Fitting a nanobody to a Rieske protein

How can a binder cover exposed hydrophobic side chains while also satisfying the backbone groups and charges among them? That is the problem posed by this patch of loops and strands on the Rieske (2Fe-2S) protein from Bradymonadales. Burying nonpolar surface is favorable, but a polar group stripped of water needs a new partner.

The target sequence is: MATREELLAQGFEEVCGLDEVGKVLPSRFKVGDRAVLLCMDGERVRAVDEICPHKSRSMAYGVIFDGKIICPHHQYAFDLETGRCDHRSAPVHVYEVVVEEERVWVRP

The starting nanobody is: QLQLVESGGGLVQAGGSMRLSCAASGTSSTFVRGWHRQAPGKQRELVAKIFEDETYEDDSVKGRFTISRDNTKNTVYLQMNSLKVEDTAVYYCAALRFSRDFPFYWGQGTQVTVSS

All structures and changes in binding described here are predicted, not measured. Numbering runs sequentially along each chain and follows no antibody scheme. Residues belong to the nanobody unless marked as the target's. Each trial modifies the template, meaning the best design so far, and is compared with it.

What does F51T+L96W+D101E do to predicted affinity? F51 in CDR2 rests on target V24 and L25, while in CDR3, L96 lies against target Y61 and P72, and D101 grazes target Q75. Predicted affinity falls sharply, and the starting design remains the template. No reliable bound arrangement emerges. Threonine may cover too little, or tryptophan may crowd its site, but their effects cannot be separated.

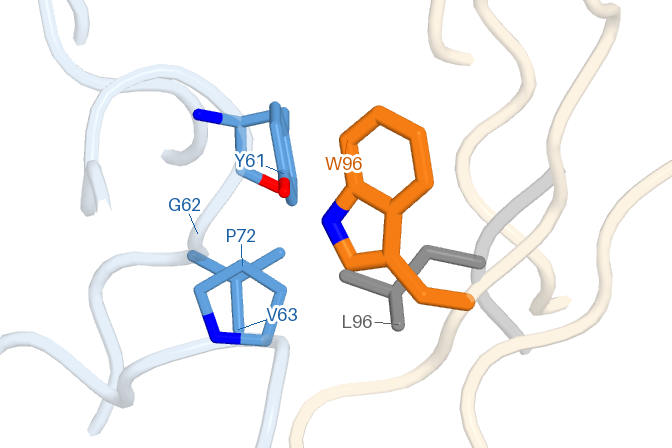
L96W is shown near target Y61, G62, V63 and P72, with the old side chain gray, the new one orange and target residues blue. In every panel, a dashed line is a polar contact in that particular model; a bond that most other predictions lack is treated as absent in the text.

Can I order F51W+A95K+F98L without expecting to lose binding? F51 covers target V24 and L25; in CDR3, A95 brushes target Y61 and F98 meets target V24 and V63. No, binding is predicted to drop steeply. The complex is too uncertain to inspect, though a lysine charge near hydrophobic surface could be costly, as could reshaping either aromatic contact.

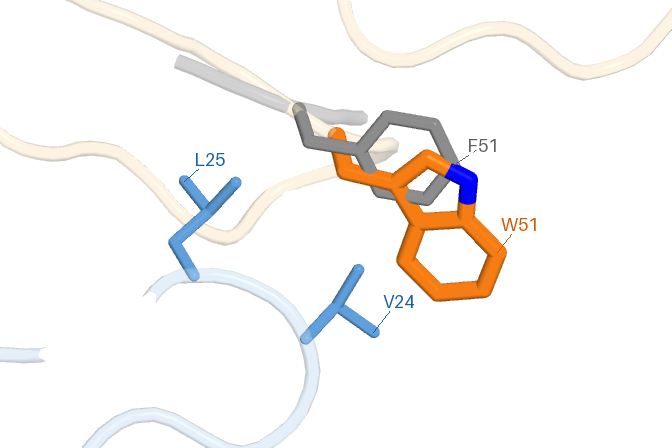
F51W is shown beside target V24 and L25.

Does V32S+Y56N reduce modelled binding? V32 in CDR1 touches target L25 and Y61, with a backbone hydrogen bond to the latter. Y56 in CDR2 lies along target S27 and R28, bonding to that arginine's backbone. Yes, modelled binding is greatly reduced. The variant has no dependable placement; plausibly, two small polar side chains give up too much packing.

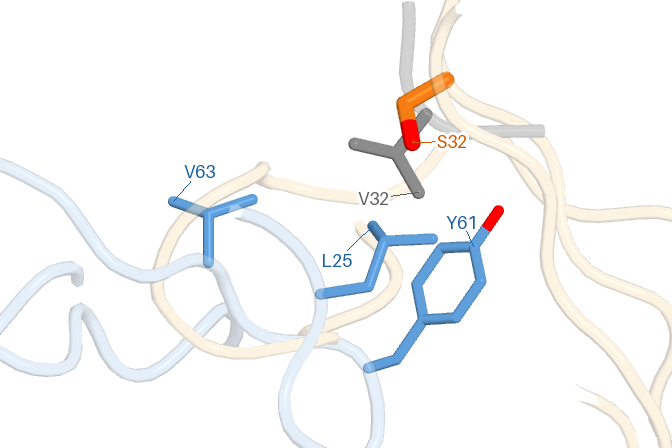
V32S is overlaid on the template's pose, with target L25, Y61 and V63.

In what direction, if any, would R33V+F51Y+F98W move computed binding? R33 in CDR1 only skims target Y61, while F51 contacts target V24 and L25, and F98 target V24 and V63. It moves far downward in the prediction. No trustworthy structure shows why, but the larger, more polar rings may suit these aliphatic partners poorly.

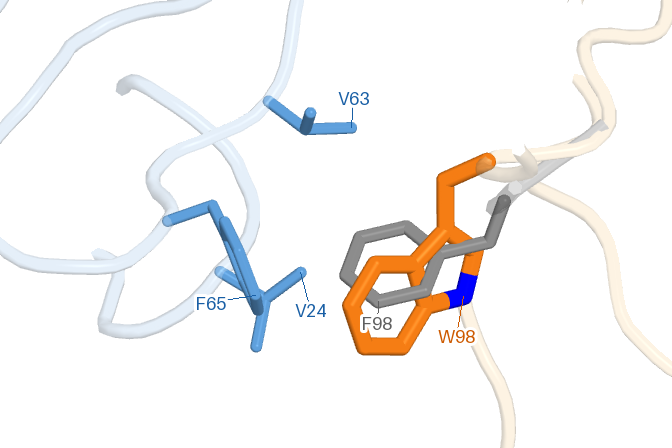
F98W is overlaid on the template's pose, with target V24, V63 and F65.

What happens to predicted affinity with G34A+D58T? G34 in CDR1 makes a backbone hydrogen bond to target Y61, and D58 in CDR2 forms a salt bridge with target R28. Predicted affinity is much lower, and the bound geometry is unresolved. Threonine cannot keep the charge pair, and even an added methyl might obstruct the approach to the target tyrosine.

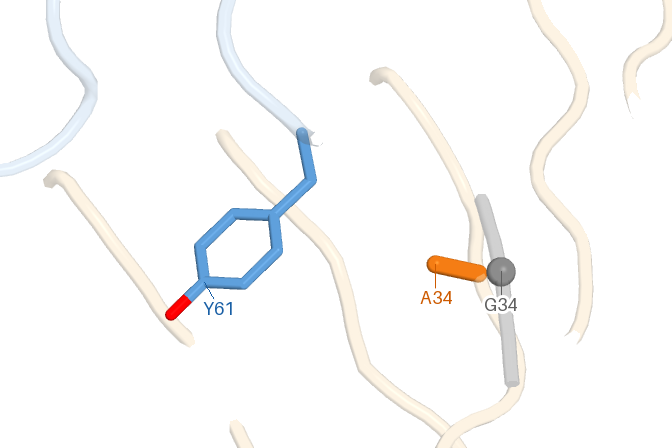
G34A is shown beside target Y61.

Could I order A95E+F98R+F104R and expect binding to hold? In CDR3, A95 lightly touches target Y61, F104 presses against it, and F98 covers target V24 and V63. No, a large loss is predicted. The nanobody finds no convincing position, perhaps because charged groups are expensive to bury against a largely nonpolar surface.

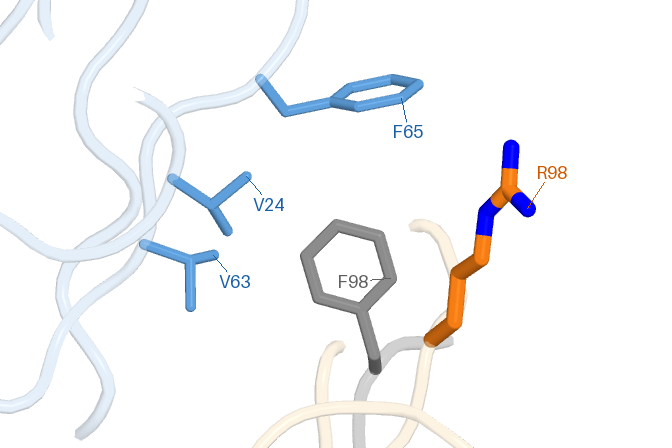
F98R is shown near target V24, V63 and F65.

Does Y56W+L96V reduce predicted binding? Y56 lies along target S27 and R28, and L96 against target Y61 and P72. No, predicted binding increases greatly, and this variant becomes the template. W56 and V96 keep those partners, including the hydrogen bond to the backbone of target R28. Framework H36 gains a hydrogen bond to target Y61, and F51 reaches target V63. Against that, D59 nears the like charge of target E20, V32 leaves target L25, and V32 and G34 lose their backbone bonds to target Y61. The broader indole may cover the strand better, and compact valine may let the target tyrosine settle, but neither mutation can be credited alone.

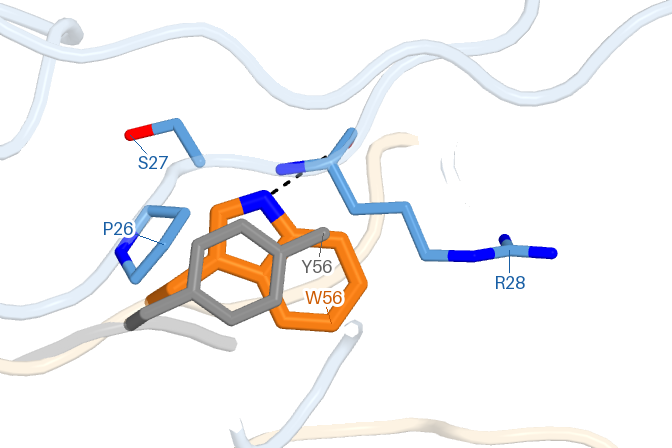
Y56W is shown beside target P26, S27 and R28.

Which way, if any, would R33V+E54A+W56Y shift modelled binding? R33 grazes target Y61, and W56 rests on target S27 and R28. E54 in CDR2 nestles against target K23, V24 and L25 and hydrogen-bonds to their backbone. Modelled binding shifts steeply downward. A54 retains only contact with target L25, whereas V33 and Y56 keep their predecessors' partners. Losing a carboxylate suited to the loop's backbone amides is a likely cause, though the smaller ring at 56 may contribute.

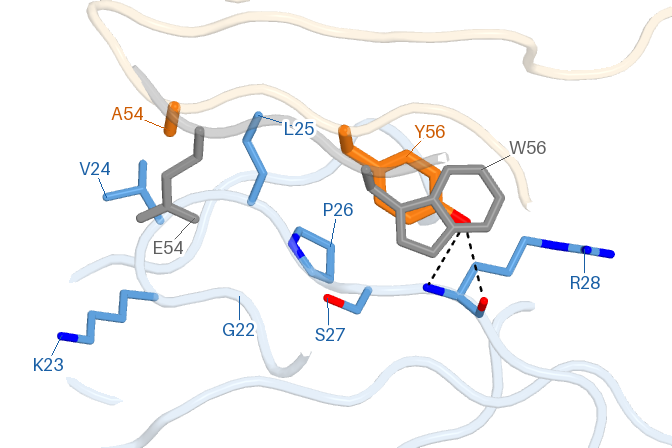
E54A+W56Y is shown along target G22 through R28.

What does S99L+R100D+F102G do to computed affinity? In CDR3, S99 and R100 scarcely reach target Q75, and F102 now sits against target H74. It raises computed affinity, and all three mutations enter the template. L99 lies on target V63 and I70, D100 makes a backbone hydrogen bond to target Q75, and G102 just brushes target P72. F98 loses its contact with target I70. Leucine's hydrophobic coverage and a more flexible loop may together outweigh the missing ring.

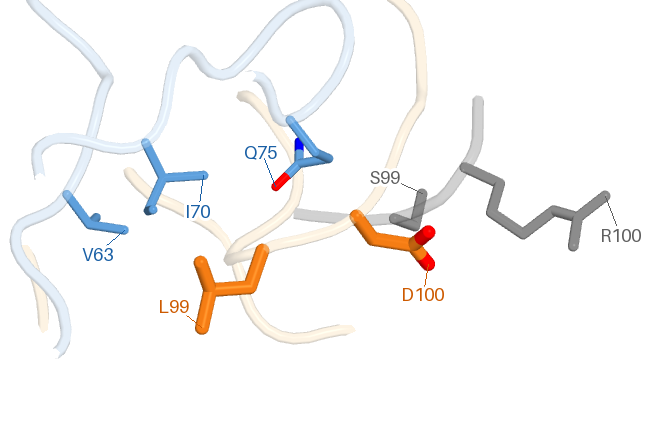
S99L+R100D is shown with target V63, I70 and Q75, the old binder overlaid on the new pose.

Can I order F51W+F98G without a predicted loss of binding? F51 covers target V24 and L25, and F98 contacts target V63. No, binding is expected to drop. W51 keeps its partners and adds target V63, but G98 hardly touches target V63 and I70. The extra coverage at 51 probably fails to repay the removal of a whole ring at 98.

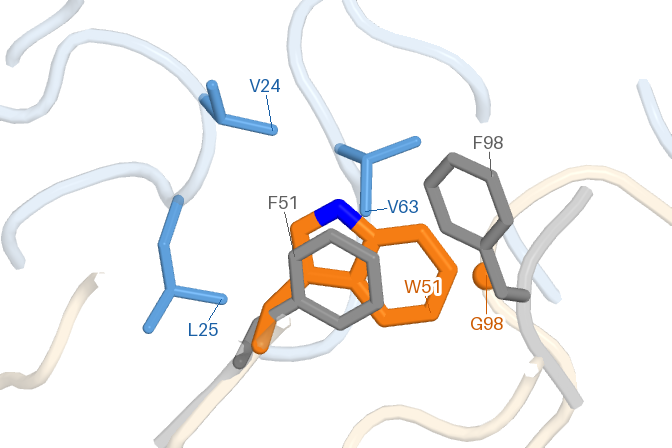
F51W+F98G is shown with target V24, L25 and V63.

Does K49R+F51M weaken computed binding? K49 in CDR2 leans on target L25 and hydrogen-bonds to the backbone of target P26 and A60, while F51 meets target V24 and L25. Yes, computed binding weakens greatly. With no credible complex to examine, the reason is conjecture: arginine's broad head may not fit between the carbonyls, and flexible methionine may replace a flat ring poorly.

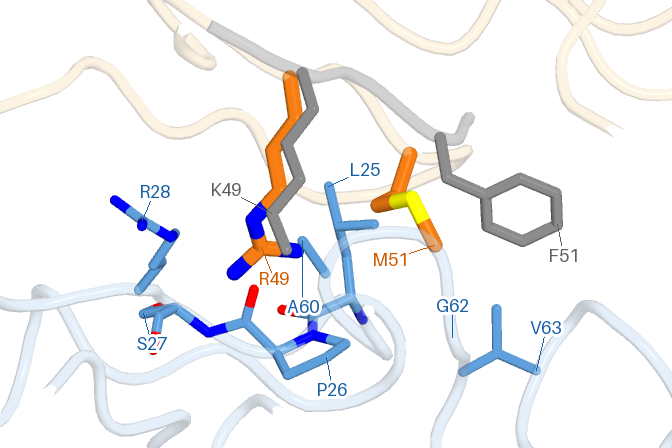
K49R+F51M is overlaid on the template's pose, near target L25, P26, A60 and V63.

In what direction, if any, would E54A+W56Y+F104L move predicted binding? E54 grips the backbone of target K23 through L25, W56 covers target S27 and R28, and F104 touches target Y61 and H73. The prediction moves far downward. A54 contacts target V24 and L25 without hydrogen bonds, Y56 keeps the strand contacts and adds target L25, and L104 has no lasting partner. Framework K62 also loses its salt bridge with target E20. Loosening both CDR2 and CDR3 probably accounts for the decline.

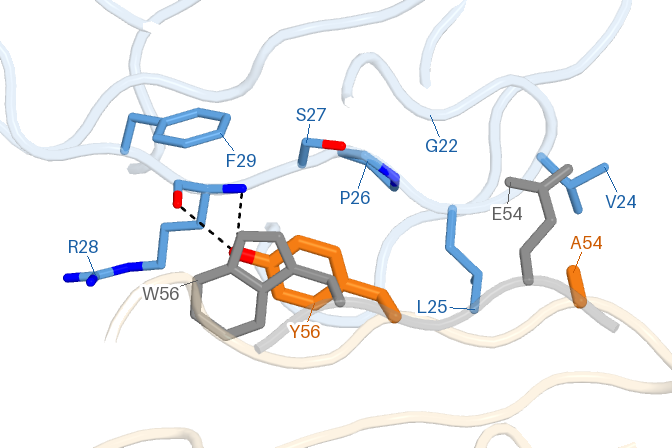
E54A+W56Y is shown with target G22 and V24 through F29.

What does E54G+W56Y+L99S do to modelled affinity? E54 bonds to the target loop at K23 through L25, W56 lies on target S27 and R28, and L99 covers target V63 and I70. It lowers modelled affinity sharply, leaving no well-defined complex. Glycine cannot replace the carboxylate, and serine offers little hydrophobic surface. W56Y again accompanies the loss of E54, so their costs remain entangled.

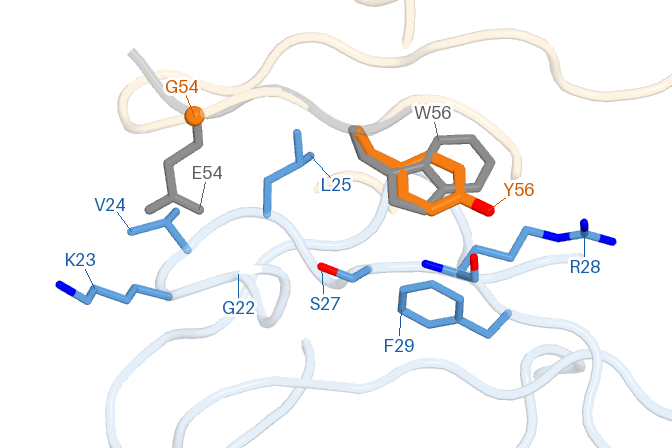
E54G+W56Y is overlaid on the template's pose, near target K23, V24, L25, S27 and R28.

Could I order V32F+F104V and expect to keep binding? V32 and F104 both contact target Y61, and F104 also meets target H73. No, predicted binding falls a long way. F32 spreads across target L25, Y61, G62 and V63, but V104 only skims target H73, and H36 no longer packs against target Y61. The new ring may disturb the fit around that tyrosine just as another supporting ring is removed.

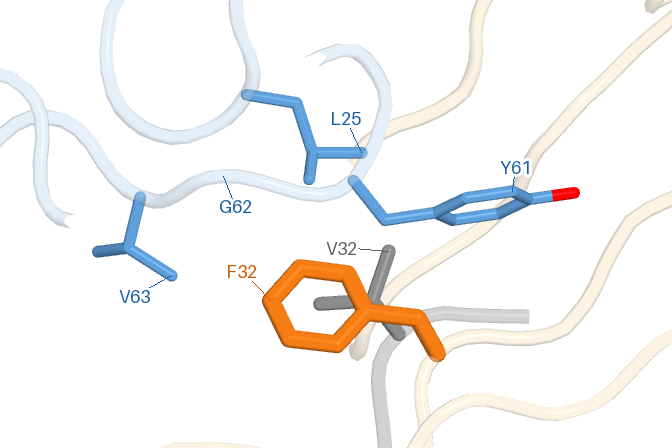
V32F is shown with target L25, Y61, G62 and V63.

Does W56N+F104I reduce predicted binding? W56 covers target S27 and R28 and bonds to the latter's backbone, while F104 contacts target Y61 and H73. Yes, a reduction is predicted. N56 touches target L25 and hydrogen-bonds to target S27, and I104 retains only target Y61. H36 loses its hydrogen bond to that tyrosine, though V32 and G34 regain their backbone bonds to it. These replacements seem to compensate only partly for the lost aromatic surface.

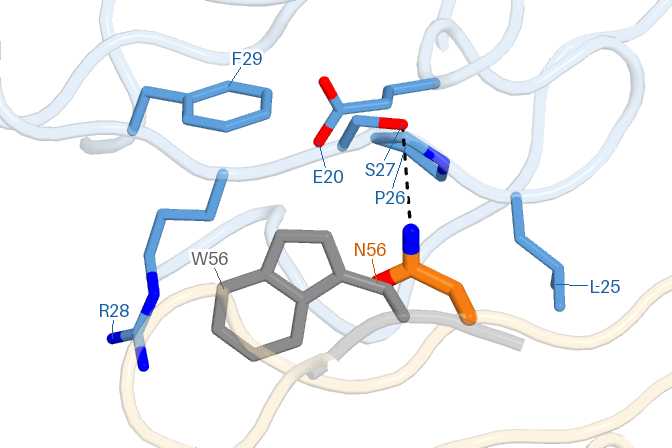
W56N is shown with target E20 and L25 through F29.

Which way, if any, would G34L+F51L+V96W move computed binding? G34 now barely meets target Y61, F51 covers target V24 and L25, and V96 fits against target Y61 and P72. Computed binding moves strongly downward. L34 contacts target Y61, L51 adds target V63, and W96 bonds to the backbone of target Y61 while extending to target G62, V63 and Q75. Yet V32 leaves target Y61, and W56 loses its hydrogen bond to target R28. Added bulk may wedge the surfaces out of alignment despite creating contacts.

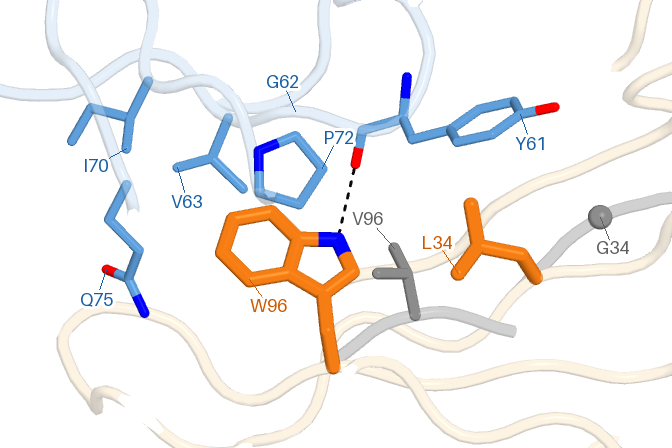
G34L+V96W is shown with target Y61, G62, V63, I70, P72 and Q75.

What does T30N+R33V+P103D do to predicted affinity? T30 in CDR1 and P103 in CDR3 have no persistent target partners, and R33 grazes target Y61. It raises predicted affinity, and the variant becomes the template. N30 and D103 remain unengaged, and V33 remains marginal. Elsewhere, G34 recovers its backbone bond to target Y61, and F98 replaces L99 against target I70. The mutated residues' own contacts do not explain the gain; a change in loop shape might.

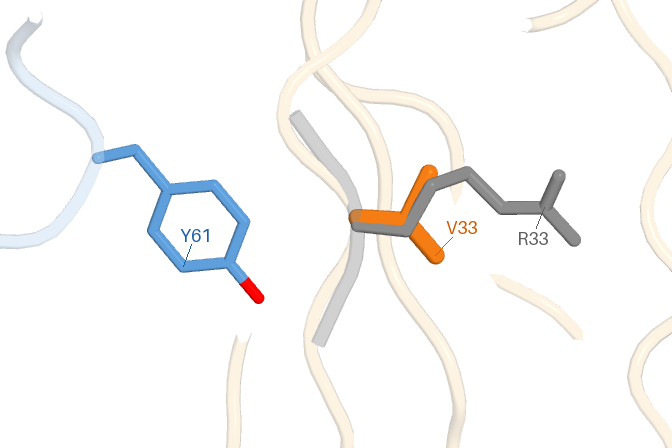
R33V is shown near target Y61.

The best design overall carries T30N+R33V+Y56W+L96V+S99L+R100D+F102G+P103D. Its interface is modelled with confidence, and it is predicted to bind far better than the starting nanobody.

Its sequence is: QLQLVESGGGLVQAGGSMRLSCAASGTSSNFVVGWHRQAPGKQRELVAKIFEDETWEDDSVKGRFTISRDNTKNTVYLQMNSLKVEDTAVYYCAAVRFLDDGDFYWGQGTQVTVSS

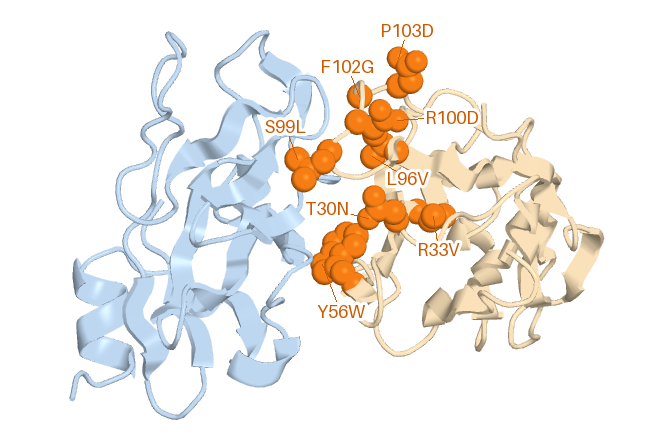
The whole final complex shows the target in pale blue, the nanobody in pale orange and side chains that differ from the start as orange spheres.

What, then, does this target want from a binder? The predictions favor a close fit around target Y61: compact valines at 32 and 96, glycine at 34, a hydrogen-bonding histidine at 36, leucine at 46 and an aromatic ring at 104. For the hydrophobic surface of target V24, L25, V63 and I70, they favor phenylalanines at 51 and 98, with leucine nearby at 99.

The target's exposed backbone is best served in these models by the carboxylate of E54 at target K23 through L25, the amine of K49 at target P26 and A60, and the indole of W56 at target R28. K62 adds a salt bridge to target E20, and D100 a backbone hydrogen bond to target Q75.

Because every trial combines mutations, these preferences are inferences. Taken together, the predictions argue against adding bulk at 32, 34 or 96, placing charges against the hydrophobic patch, removing the rings at 51, 56, 98 or 104, and giving up the side chains that hydrogen-bond to the target's backbone.